Scientist: The target is the archaeal large ribosomal subunit protein eL33, possibly just one domain of it: MVYAMRAVIVSFRRSGNNQYERYALIRIDGVEDYKSAHKYIGRKVIWIHPRTRTRIHGKIIRVHGKNGIVLASFRRGLPGQALGTSVELR

The starting nanobody, numbered sequentially, is: DVQLVESGGGVVQPGGSLRLSCVASGYTGSFLYMGWYRQAPGKEREKVAHIGLLGTTEYADSAKGRFTISRDESKNTVYLQMNSLRPEDTAAYYCRALGSRTYRFYWGQGTLVTVSS

A model of the two together, with the target as the first chain:
Amino acid sequence: MVYAMRAVIVSFRRSGNNQYERYALIRIDGVEDYKSAHKYIGRKVIWIHPRTRTRIHGKIIRVHGKNGIVLASFRRGLPGQALGTSVELR
Amino acid sequence: DVQLVESGGGVVQPGGSLRLSCVASGYTGSFLYMGWYRQAPGKEREKVAHIGLLGTTEYADSAKGRFTISRDESKNTVYLQMNSLRPEDTAAYYCRALGSRTYRFYWGQGTLVTVSS
């Protein structure tokens, strides 16, 4: 809301093989419709493990639905505890 | 209709403690995270602490070591225990939550914390 860079992992893609842990749905603060979300396609995201500080890089690849949710593809699978945690937008 | 209601704010001397509570109502399901932001007069709203559904906590540097966030799943409630309070902690404190079914952010109305002698 105050910062457009606040983004949170809200779900993982569940269909298919283990590669779906690499795909995550992200809620970006202040982004609530398709038009606003479309501007983020191609943006880099980084998930940082809260304890180990390990960085996992990814990219927003498409809009998911009509309420501003985006899909990101990460270089490695995210741990389940990433659900509900922040990502950096670059 | 979802409501987040904060309580526990007040006036306290430096070095004192306060415990803030935020109760969520009107939501079916869990929150992916709940947390606290604050806004001092003339400043931007800033993160204080967040706690995720699985218990993962995140703290701003200004809060580490002094503030502790916790949640009670059975009551859809989040708490902020604030110890060793300083005048610069004076602010309106806002509860925030992210709904697990809606994927929407919700804000509370705020509770005022004043730290002064």

Colleague: All structures and binding outcomes here are computational predictions, and none comes from an assay.

Scientist: The first candidate pairs L32S in CDR1 with Y103E in CDR3. Leu32 packs against target Val10 and Leu83, while Tyr103 touches Val10 and Ile69 and makes a backbone hydrogen bond to Arg27. What happens?

Colleague: Computed binding goes down, with no reliable pose. Both changes put polar groups against a hydrophobic patch, so either could be responsible.

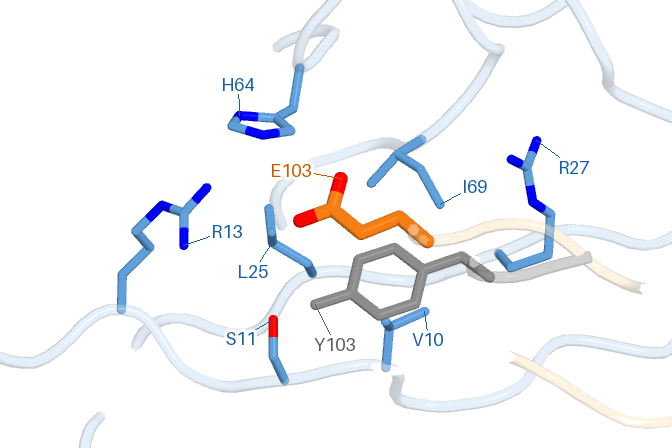
Y103E near target Val10, Arg27 and Ile69, with the old side chain gray, the new one orange and target residues blue. Only one of the repeated predictions is pictured each time, with dashes for its possible hydrogen bonds; the description keeps to bonds found in a majority of the models.

Scientist: What about R96Y? This CDR3 arginine forms a salt bridge with target Asp29 but also sits near the positive Arg6.

Colleague: It scores below the baseline, and its placement is uncertain. Losing the salt bridge probably outweighs any relief from repulsion.

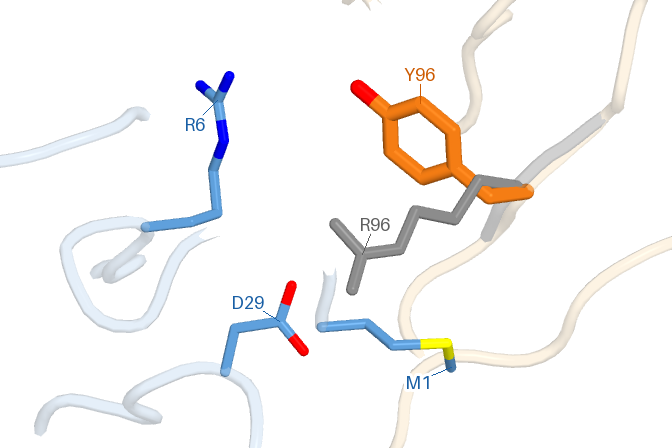
R96Y overlaid on the baseline pose, near target Arg6 and Asp29.

Scientist: And Y103R alone, replacing the ring against target Val10 and Ile69?

Colleague: Computed binding is about level, so the baseline stays. Arginine keeps the Val10 contact and backbone bond, trading Ile69 for a hydrogen bond to Ser11. Binder Arg104 now nears target Arg27, while binder Arg96 no longer crowds Arg6. These exchanges may cancel.

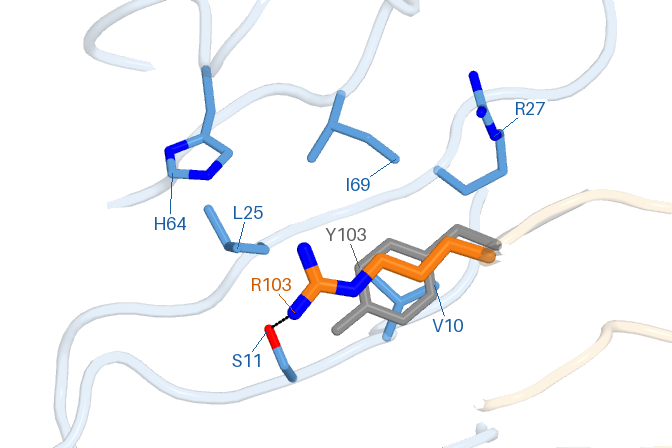
Y103R beside target Val10, Ser11 and Arg27.

Scientist: Next come Y33S and F105L. Tyr33 grazes target Val8 and Gly84; Phe105, in CDR3, rests on Val8, Arg27 and Asp29.

Colleague: Predicted binding is weaker, without a dependable pose. Removing two rings may leave too little packing surface, though their effects can't be separated.

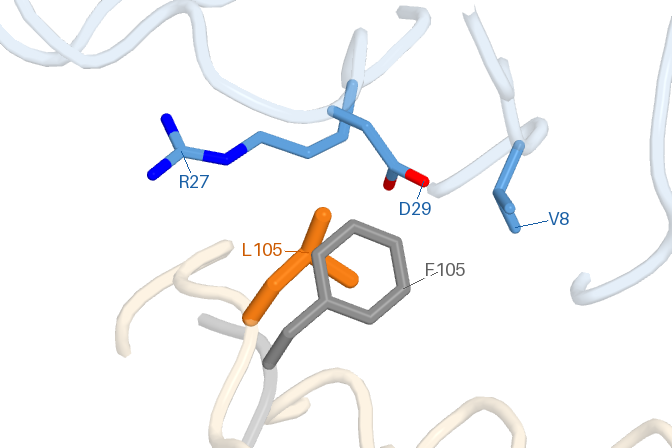
F105L near target Val8, Arg27 and Asp29.

Scientist: Does F105Y, which just adds a hydroxyl to that ring, fare differently?

Colleague: It too scores below the baseline, with no convincing placement. The site may lack room or a partner for the hydroxyl.

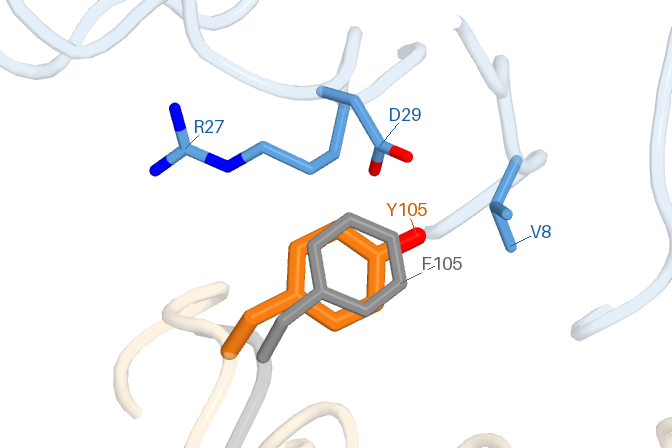
F105Y beside target Val8, Arg27 and Asp29.

Scientist: Suppose F105H accompanies T56I, where the CDR2 threonine touches target Pro50 and Thr85?

Colleague: Computed binding goes down and the pose is unresolved. Histidine's smaller, polar ring may replace phenylalanine poorly, but the pair can't tell us what isoleucine does.

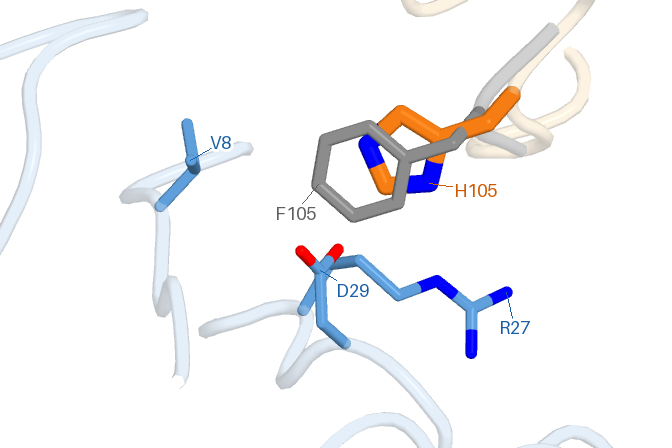
F105H with target Val8, Arg27 and Asp29.

Scientist: How about E58L with T102N? Glu58, in CDR2, only brushes target Thr85 and Ser86, and Thr102, in CDR3, brushes Arg27.

Colleague: Predicted binding is weaker, with no trustworthy pose. Such light contacts don't explain the loss.

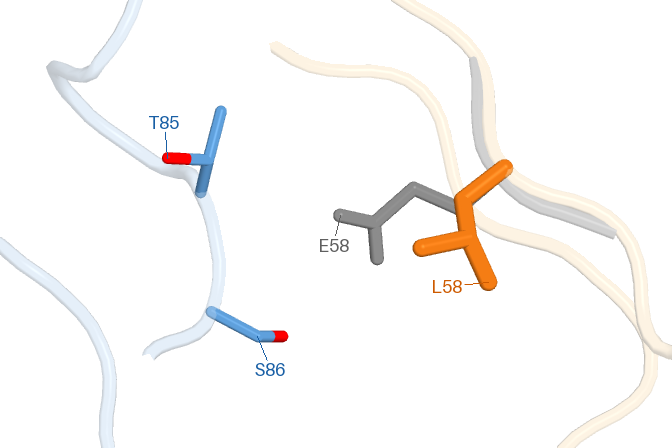
E58L overlaid on the baseline pose, near target Thr85 and Ser86.

Scientist: What does G52S do? That CDR2 glycine has no consistent contact with the target.

Colleague: Computed binding goes up, making this the new baseline. Ser52 packs against target Gly84. Since glycine has no side chain, a small binder residue can plausibly fill a gap next to its backbone.

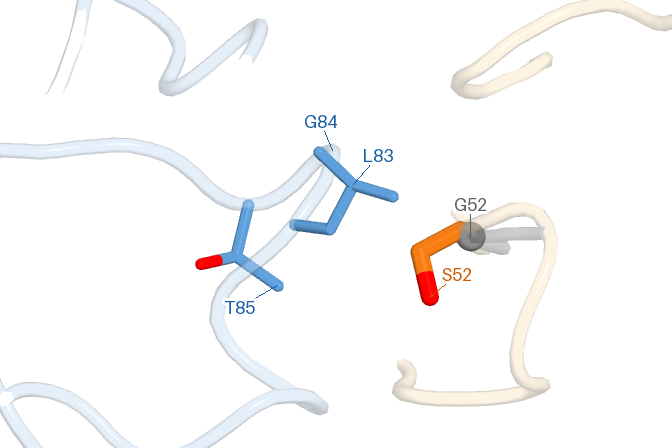
G52S near target Leu83, Gly84 and Thr85.

Scientist: Then come Y33W and F105I. Tyr33 now packs against target Val8, and Phe105 still covers Val8, Arg27 and Asp29.

Colleague: That candidate scores far below the baseline and finds no reliable pose. Tryptophan may be too bulky, and branched isoleucine may fit badly where a flat ring lay.

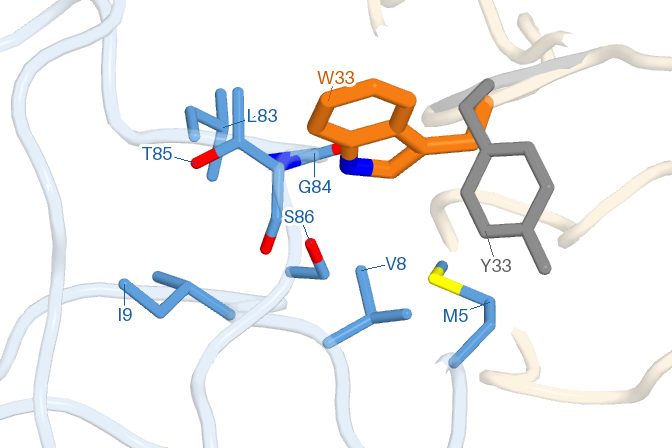
Y33W overlaid on the baseline pose, near target Val8 and Gly84.

Scientist: And Y33N with L53I? Tyr33 lies against target Val8, while Leu53, in CDR2, makes no lasting contact.

Colleague: Predicted binding is stronger, and both changes are carried forward. Asn33 hydrogen-bonds to the backbone of target Gly84 and Ile53 packs against Leu83, although binder Arg96 loses its salt bridge to Asp29. An amide suits exposed backbone and a hydrocarbon suits leucine, so either or both could help.

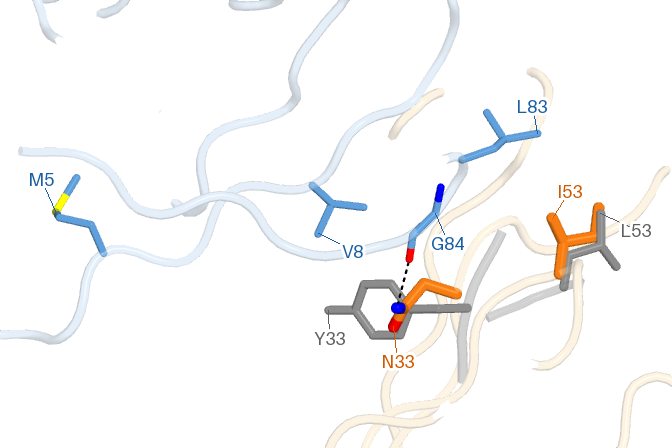
Y33N and L53I beside target Val8, Leu83 and Gly84.

Scientist: What of S52F with L54D? Ser52 sits against target Gly84, and its CDR2 neighbor Leu54 skims Gly80 and Gln81.

Colleague: Computed binding goes down sharply, leaving no credible pose. A phenyl ring may overfill serine's space, and aspartate may be costly to shield from water.

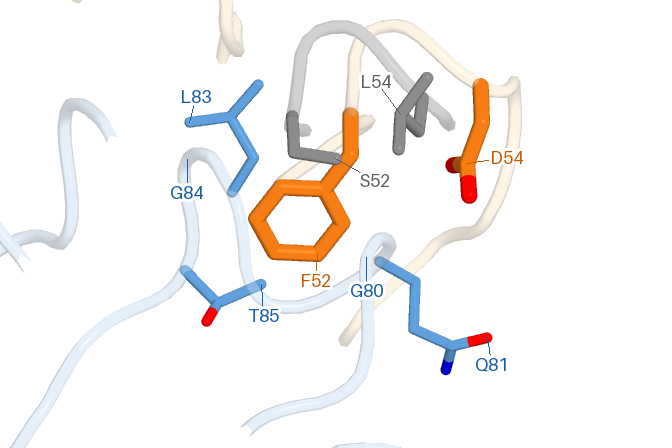
S52F and L54D near target Gly80, Gln81 and Gly84.

Scientist: Now Y103R returns with F105E, replacing the rings over target Val10 and Ile69 and over Val8, Arg27 and Asp29.

Colleague: Predicted binding is much weaker, and placement is uncertain. Y103R alone is neutral on the earlier baseline, so suspicion falls on glutamate, which removes a ring and would put negative charge near Asp29.

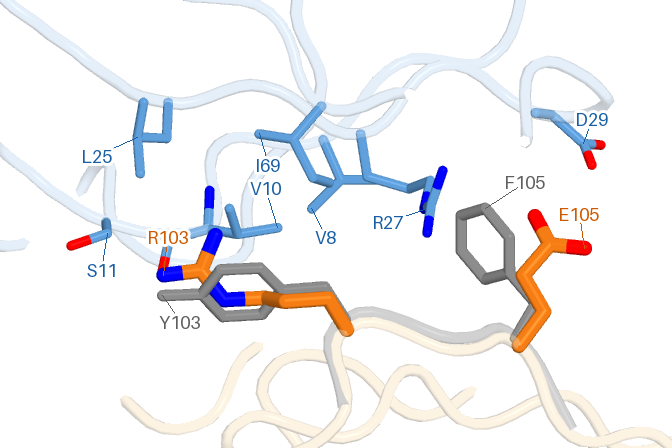
Y103R and F105E overlaid on the baseline pose, near target Val10, Arg27 and Asp29.

Scientist: How do S52R and L54Q fare, at the positions touching target Gly84 and skimming Gly80 and Gln81?

Colleague: They score far below the baseline, with no settled pose. Arginine, like phenylalanine, may be too large at 52, but both candidates also give up Leu54.

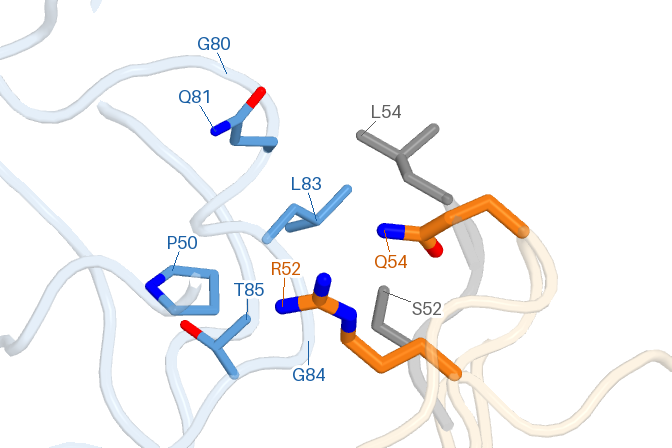
S52R and L54Q near target Gly80, Gln81 and Gly84.

Scientist: Consider L32F with Y103K. Leu32 touches target Val10 and Leu83; Tyr103 touches Val10 and Ile69, with its backbone bond to Arg27.

Colleague: Computed binding goes down. The new residues keep all those contacts, so the contacts alone don't explain it. The same partners may simply fit less snugly.

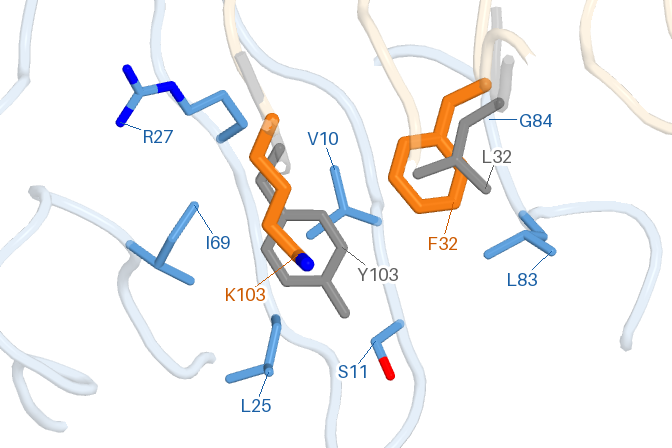
L32F and Y103K near target Val10, Ile69 and Leu83.

Scientist: What if T56I is paired with T102D? Thr56 meets target Pro50 and Thr85, and Thr102 just reaches Arg27.

Colleague: The pair scores above the baseline and replaces it. Ile56 keeps both contacts and adds Gln81, which binder Leu54 now packs against too. Asp102 still only grazes Arg27. Broader packing is a plausible reason, though the negative charge might contribute.

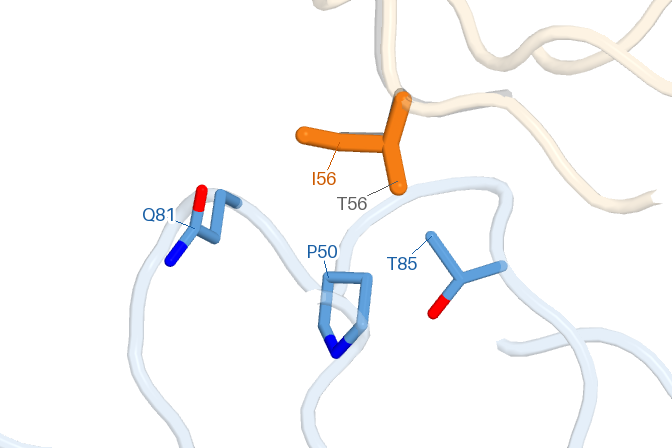
T56I beside target Pro50, Gln81 and Thr85.

Scientist: And I53D with L98Y? Ile53 rests on target Leu83, and Leu98, in CDR3, on Val8.

Colleague: Predicted binding is far weaker, with no dependable pose. Each change could spoil a hydrophobic contact, one through charge and the other through bulk.

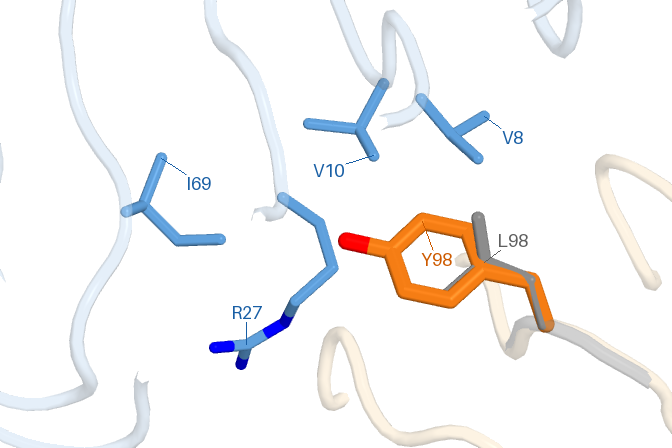
L98Y overlaid on the baseline pose, near target Val8 and Val10.

Scientist: What about E58D with F105M? In this baseline, Glu58 hydrogen-bonds to the backbone and side chain of target Ser86, and Phe105 packs against Arg27 and Asp29.

Colleague: Computed binding goes down. Asp58 makes no consistent contact, and Met105 merely brushes Val8 and Arg27. Aspartate is probably too short, while flexible methionine lacks the ring's flat face.

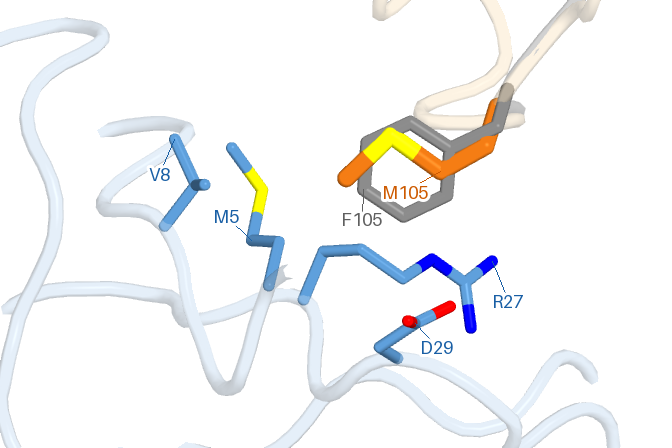
F105M near target Val8, Arg27 and Asp29.

Scientist: How does S52V with I56P do? Ser52 touches target Gly84, and Ile56 spans Pro50, Gln81 and Thr85.

Colleague: It scores far below the baseline. Val52 touches Gly84 and Thr85, but Pro56 loses steady contact and binder Ile53 comes off Leu83. Proline's rigid backbone or valine's branching may distort CDR2.

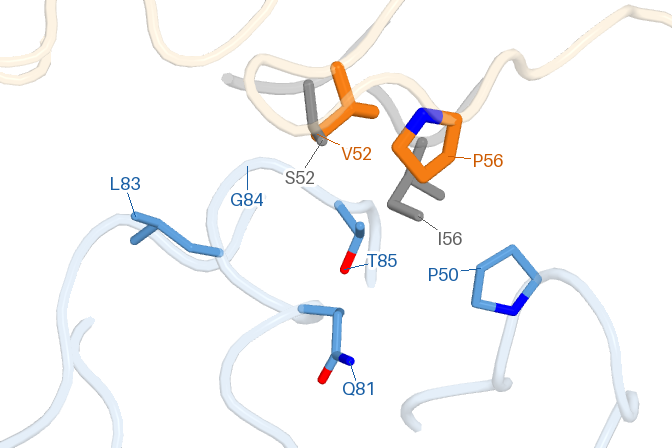
S52V and I56P near target Pro50, Gln81, Gly84 and Thr85.

Scientist: Which design comes out best overall?

Colleague: The one carrying Y33N, G52S, L53I, T56I and T102D. Its predicted binding is far stronger than the starting design's, and its interface is modelled with confidence. Its sequence is: DVQLVESGGGVVQPGGSLRLSCVASGYTGSFLNMGWYRQAPGKEREKVAHISILGITEYADSAKGRFTISRDESKNTVYLQMNSLRPEDTAAYYCRALGSRDYRFYWGQGTLVTVSS

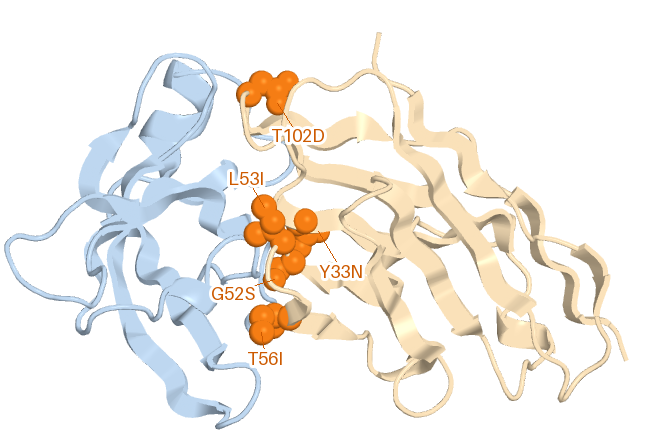
The final complex, with the target pale blue, the binder pale orange and side chains differing from the start as orange spheres.

Scientist: So what does this target want from a binder?

Colleague: The predictions favor hydrophobic cover on the target's strands and adjoining loops: binder Leu32 on Val10 and Leu83, Leu98 on Val8, and Tyr103 on Val10 and Ile69, with its backbone bonded to Arg27. Arginine is also tolerated at 103. Phe105 lies on Arg27 and Asp29, and every candidate replacing it scores below its baseline, though only tyrosine is tested alone. Binder Arg96 supplies positive charge, and its salt bridge to Asp29 is present again in the final model.

Around target Gly84, they favor a small serine at binder position 52 and a hydrogen-bonding asparagine at 33. Aliphatic side chains suit the surrounding surface, with binder Ile53 on Leu83, Leu54 on Gln81, and Ile56 on Pro50, Gln81 and Thr85. Position 58 seems to need glutamate's reach to bond with target Ser86.

They argue against bulk at 52 or 98, negative charge at 53, 54 or 105, and proline at 56, although those warnings all rest on paired changes.